Edits to a minibinder against the regulated in copper repressor

Target, regulated in copper repressor: MIEDIQKRALHRTRILEGQVRGLARMIENEDYCMDIIAQSRAIQRALASLDKLLIENHLRTHVAHMFAEGGDQRELAVAELLKAYDLDTR

Starting binder: SRERIIRRYRREAENAGNWLYRLYDEFVERPAEEGDDTEETRAANAALLTIVNEAVPSIKAHFDRKLRARLA

Computed backbone of the complex, before any changes:
């Protein structure tokens, strides 16, 4: 994993940990359910943003190497990209 | 129908290719917004574009092969 991307990904996961703990506190405090759902959706958006960062690393590292290898590795790289596309566009 | 299957596979290939270019645009905009417009960053982004430009035709070829197998 590219060092810069790894640092950014870890920073984002630290923020997500706090957000999930905050969500747990809202439930314990019996906050209004629509406020809890809004926080839950914010966490989902943050996870989607993390996914795009990981896809960037995959493109810059593994896909680059697999395309350089060619043949079956190129076909595997294409199949993995299509899986990422499906997951990202659900 | 045969025509509908062909259109669907072609559309999916186009959508996946467009998705890759949109991601590329997002990835290169992020460093520029943060003021990281260096020669190293520009070289890394040029390499990424090369990968995307290679991936898009490869995705088309993948769907073309699936289409041929489906219609055989």

All structures and binding effects described here were predicted by computation, not measured.

1. The first candidate introduced H62Y into the starting binder, the initial parent. H62, in helix 2, lay against target V78 and L82. Relative to the parent, predicted affinity was essentially neither raised nor lowered. Tyrosine kept the same contacts, suggesting that either ring could cover this nonpolar patch. The edit was not kept.

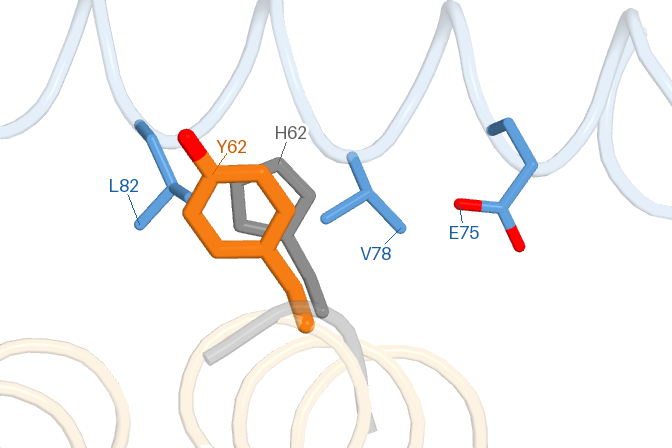
H62Y near target E75, V78 and L82, with the old side chain gray, the new one orange and target residues blue. Dashes in these pictures mark polar contacts in a single prediction; the text goes by what most predictions agree on, which may be fewer bonds.

2. H62I replaced the same histidine beside target V78 and L82. In this variant, modelled binding was weaker than in the parent. Isoleucine still reached both residues, and binder S58 gained contact with target V78, so the contacts did not explain the loss. A flat ring may fit here better than a β-branched side chain.

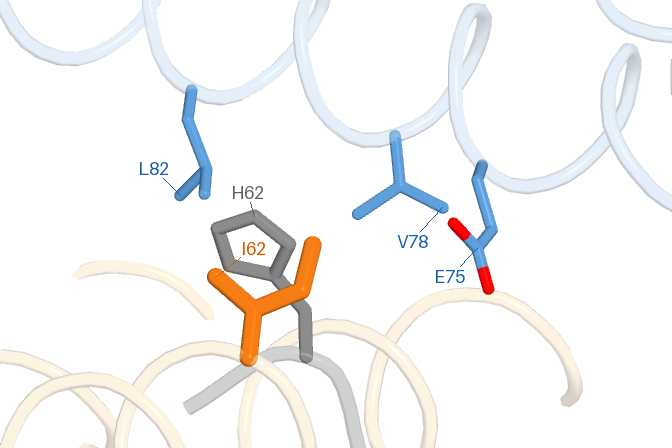
H62I with target E75, V78 and L82.

3. L20I altered a helix 1 leucine that rested on target L59. The computed outcome was strongly negative for binding. I20 lost that contact and only grazed target L81, while binder L48 also parted from target L59. Moving the branch toward the backbone probably disrupted a closely fitted hydrophobic cluster.

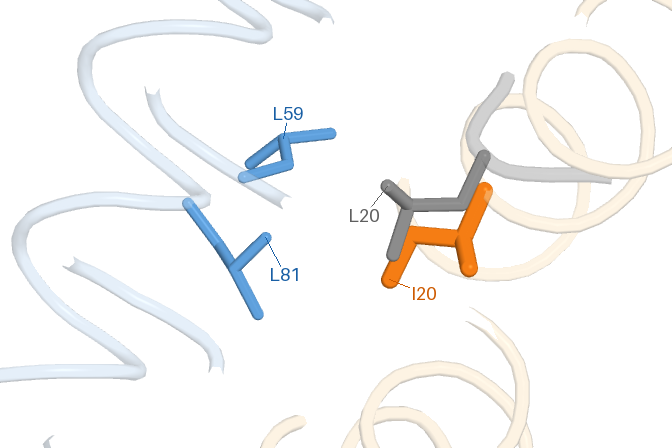
L20I with target L59 and L81.

4. E26Q neutralized a helix 1 glutamate that formed a salt bridge with target K52. Predicted affinity stayed near that of the parent, which was retained. Glutamine only brushed target K52, and binder F27 lost contact with that lysine. The bridge apparently contributed little, as is common for ion pairs exposed to water.

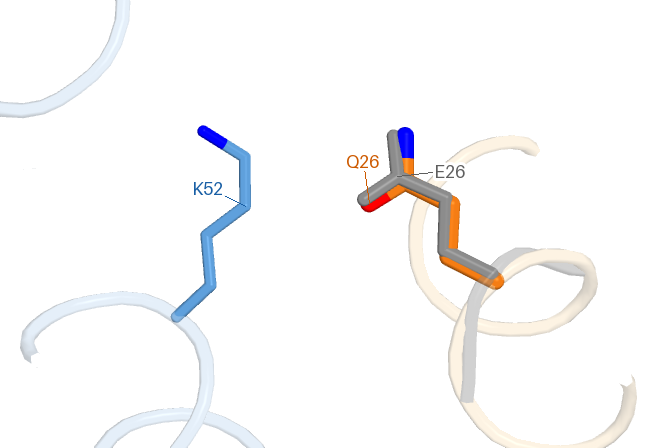
E26Q beside target K52.

5. The next candidate carried E12L/W19G/R65H. Binder E12 had grazed target Y85, and binder R65 had paired with target E75. Binder W19 had nestled against target I55, A84, Y85 and D88, hydrogen bonding to the last. Binding was predicted to be far weaker than in the parent. No reliable bound arrangement emerged. Losing the broad indole ring to helix-weakening glycine was a plausible cause, although no edit was tested alone.

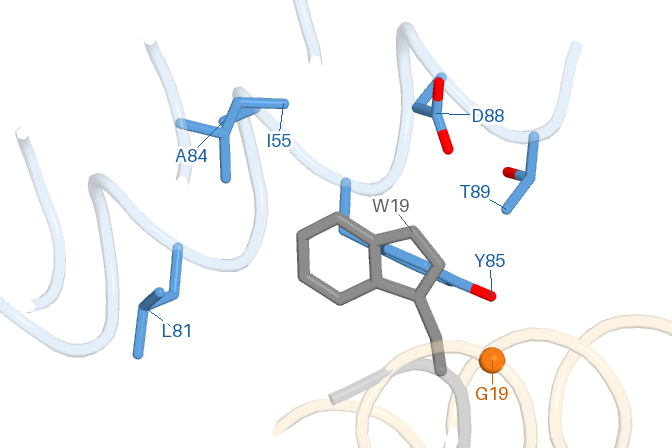
W19G with target I55, A84, Y85 and D88.

6. F27Y added a hydroxyl to a helix 1 ring that touched target K52 and E56. Computed against the parent, the outcome was about flat, and the edit was not kept. Tyrosine stayed against target E56 and hydrogen bonded to the target backbone at K52 and E56. These bonds may merely have repaid the cost of displacing water.

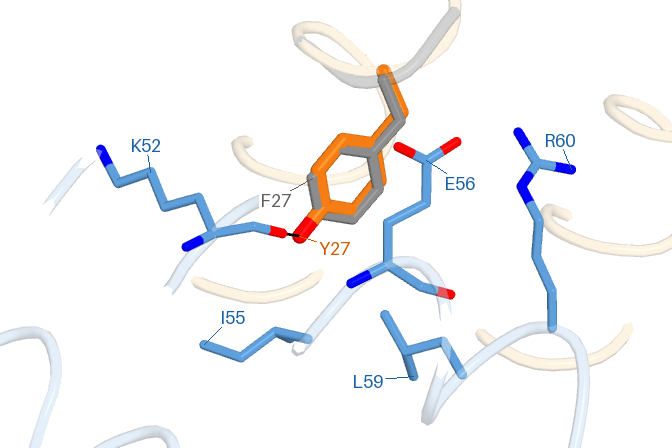
F27Y with target K52, E56 and their neighbors.

7. R30Q changed a loop arginine that formed a salt bridge with target E56 but sat near the like-charged target R8. Expected affinity was little changed, and the parent stood. Glutamine made no lasting target contact, so removing an attraction and a repulsion together may have balanced out.

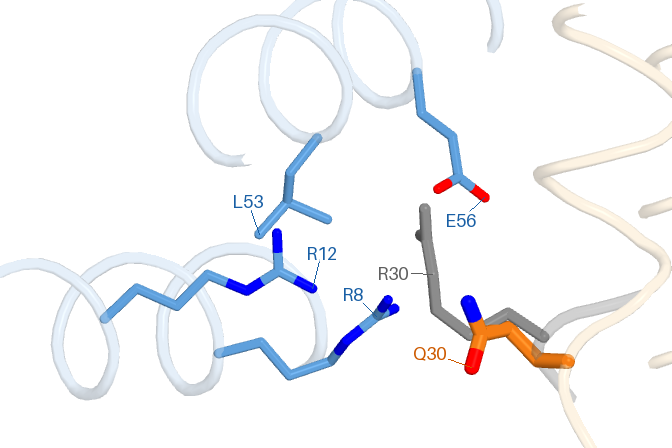
R30Q with target R8, R12, L53 and E56.

8. A16G removed a helix 1 methyl group that sat against target Y85. Modelled binding was weaker in this variant than in the parent. Glycine scarcely reached the tyrosine. Both the lost packing and glycine's poor helix propensity could have contributed.

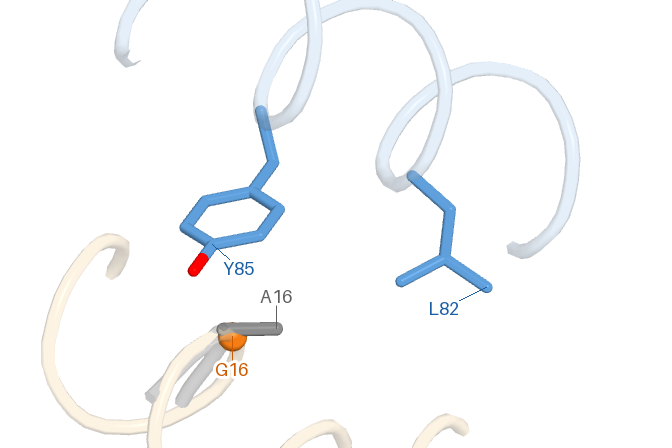
A16G with target L82 and Y85.

9. A16L enlarged the same alanine next to target Y85. The computed outcome was negative for binding. Leucine touched target L82 and Y85, binder L20 reached target L81, and binder H62 hydrogen bonded to target E75. However, binder I51 left target V63, and binder I59 shifted from target L82 to V78. The extra bulk probably displaced helix 2 from its preferred fit.

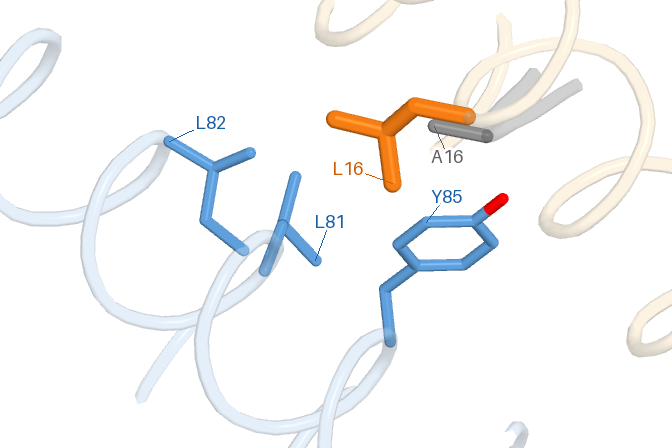
A16L with target L81, L82 and Y85.

10. L48V shortened a helix 2 leucine that contacted target L59 and R60. Relative to the parent, predicted affinity was lowered. Valine held only target R60, and although binder F27 gained target L59, it lost target K52. The salt bridge from binder E54 to target R74 also disappeared. Valine seemed too short to fill the site.

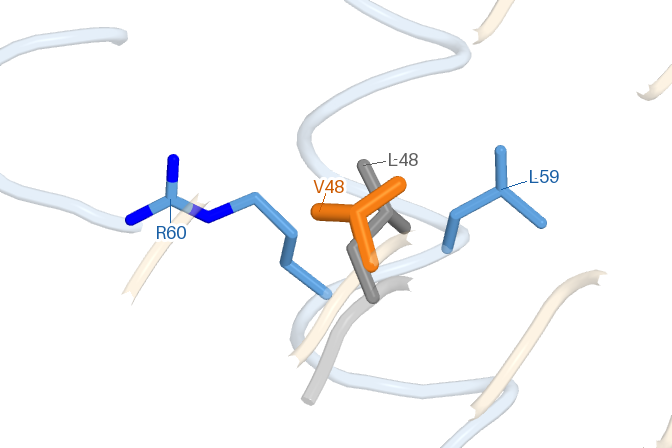
L48V with target L59 and R60.

11. F27H/S58F/H62Q edited both helices. Binder F27 had touched target K52 and E56, binder S58 had skimmed target R74 and V78, and binder H62 had covered target V78 and L82. Modelled binding was far weaker than in the parent. The binder could not be placed with confidence. Crowding at position 58 or more polar replacements at 27 and 62 might have been responsible, but their effects could not be separated.

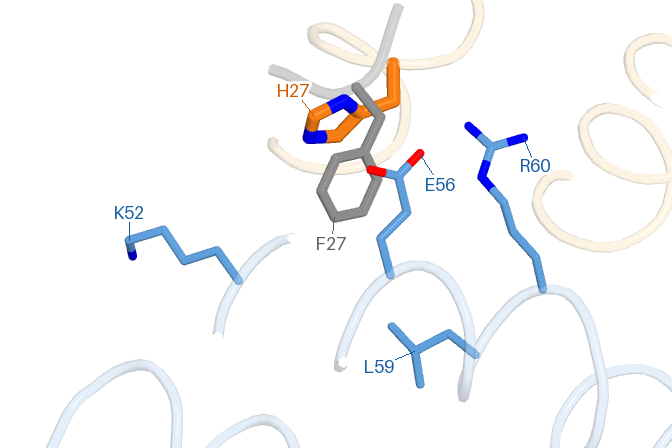
F27H with target K52, E56, L59 and R60.

12. L48F put an aromatic ring in place of the leucine lying on target L59 and R60. The computed effect on binding was negative. Phenylalanine kept only target L59. Binder L20 and F27 lost target L59 and K52, respectively, and the backbone hydrogen bond from binder A44 to target R60 broke. Together with L48V, this suggested a site sized for leucine.

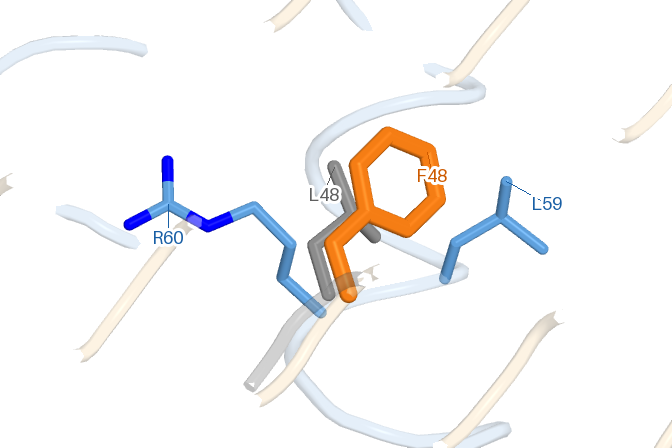
L48F with target L59 and R60.

13. A16G/I51L/I59Y changed residues that had touched, in order, target Y85, target V63 and A64, and target L82. Predicted affinity fell far below the parent's. Binder L51 added target L59 and F67, binder Y59 added target L81, and binder S58 reached target F67. Yet binder G16 hardly met target Y85, and binder L20 and L48 both lost target L59. A16G was unfavorable alone, and the other edits may have compounded it by rearranging the hydrophobic cluster.

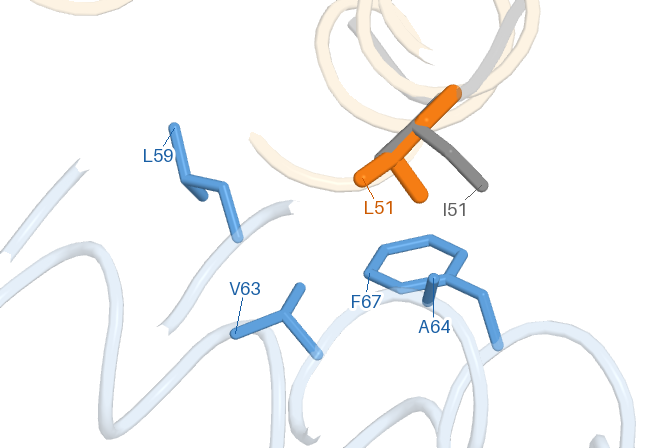
I51L with target L59, V63, A64 and F67.

14. I51T replaced the helix 2 isoleucine that lay on target V63 and A64. In this variant, predicted binding was stronger than in the parent, and it became the new parent. Threonine kept target V63 and exchanged A64 for F67. A smaller side chain, still β-branched, may have let the helix settle more comfortably; no hydrogen bond from its hydroxyl to the target appeared.

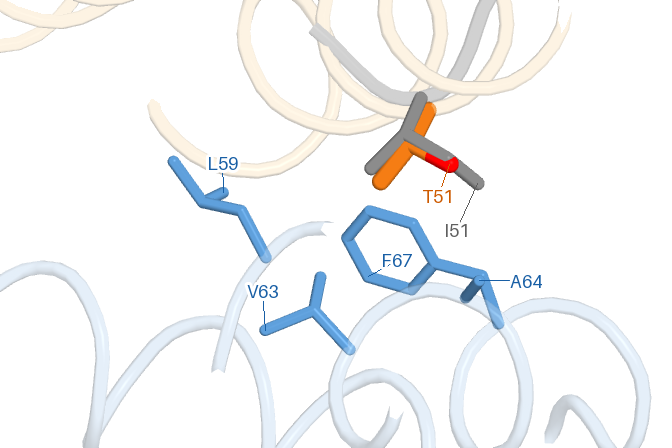
I51T with target L59, V63, A64 and F67.

15. F27Y/A55L/F63Y was built on the I51T parent. Binder F27 had contacted target K52 and E56, while binder A55 and F63, in helix 2, had met target F67 and L82, respectively. The computed outcome was negative for binding. Binder Y27 again bonded to the target backbone, binder Y63 kept target L82, and binder L55 added target V63 and L81. Binder W19 and L20 also reached target L81. These gains did not explain the decline. Since F27Y alone had been neutral, bulk at 55 or the hydroxyl at 63 seemed the likelier cause.

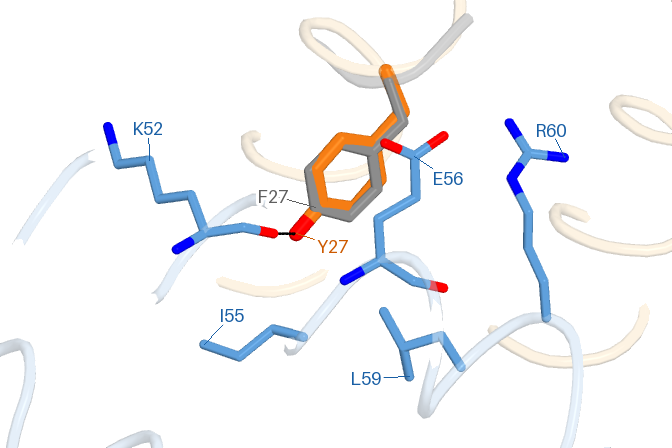
F27Y with target K52, I55, E56, L59 and R60.

16. E12K/H62Y/F63L was also built on the I51T parent. Binder E12, in helix 1, had grazed target Y85, binder H62 had touched target V78 and L82, and binder F63 had touched target L82. Predicted affinity was raised, and the edits were kept. Binder K12 lay along target Y85 and formed a salt bridge with target D86. Binder Y62 added target E75, binder L63 retained target L82, and binder F27 lost target K52. Reversing the charge near an aspartate plausibly helped, and H62Y alone had been neutral, but no single edit could be credited.

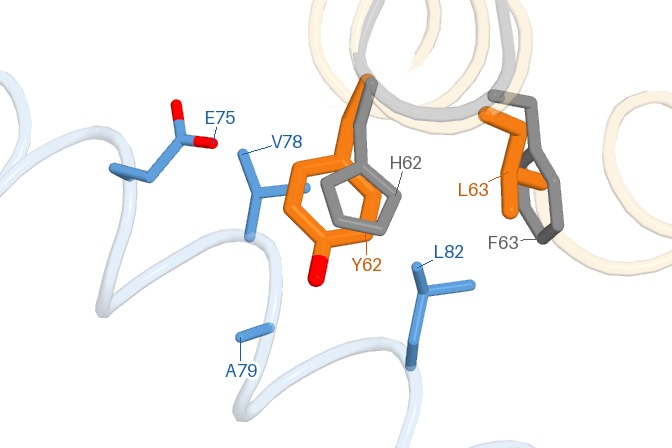
H62Y/F63L with target E75, V78, A79 and L82.

The best design, E12K/I51T/H62Y/F63L, had a confidently modelled interface and was predicted to bind better than the starting binder.

Final binder: SRERIIRRYRRKAENAGNWLYRLYDEFVERPAEEGDDTEETRAANAALLTTVNEAVPSIKAYLDRKLRARLA

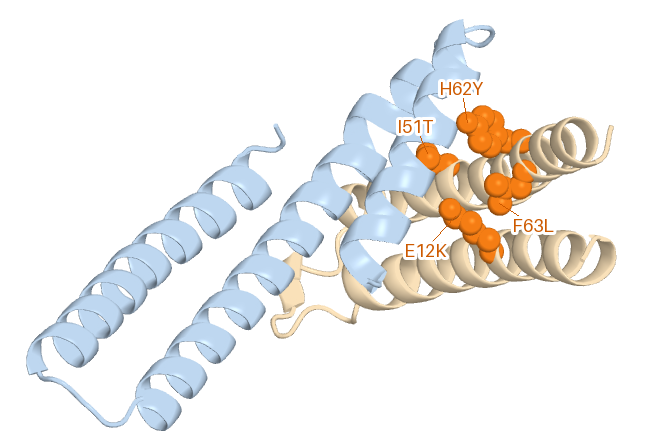
The final complex, with the target pale blue, the binder pale orange and side chains that differ from the start as orange spheres.

Overall, the predictions favored closely sized nonpolar side chains flanked by polar contacts. In binder helix 1, this meant alanine at 16 against target Y85, leucine at 20 against target L59, and probably a large aromatic at 19 and a positive charge at 12 near target D86. In helix 2, it meant leucine at 48 on target L59 and R60, threonine at 51 and probably a small residue at 55 near target F67, and a ring at 62 with nonpolar residues at 59 and 63 over target V78 and L82. Polar links from binder A44 and N45 to target R60, binder E54 and S58 to target R74, and binder R65 to target E75 were present but not tested singly, whereas the charges at binder 26 and 30 each appeared dispensable. The predictions disfavored glycine in the contact face of helix 1, β-branching at 20, 48 or 62, and extra bulk at 16 or 48, even when an edit brought new contacts.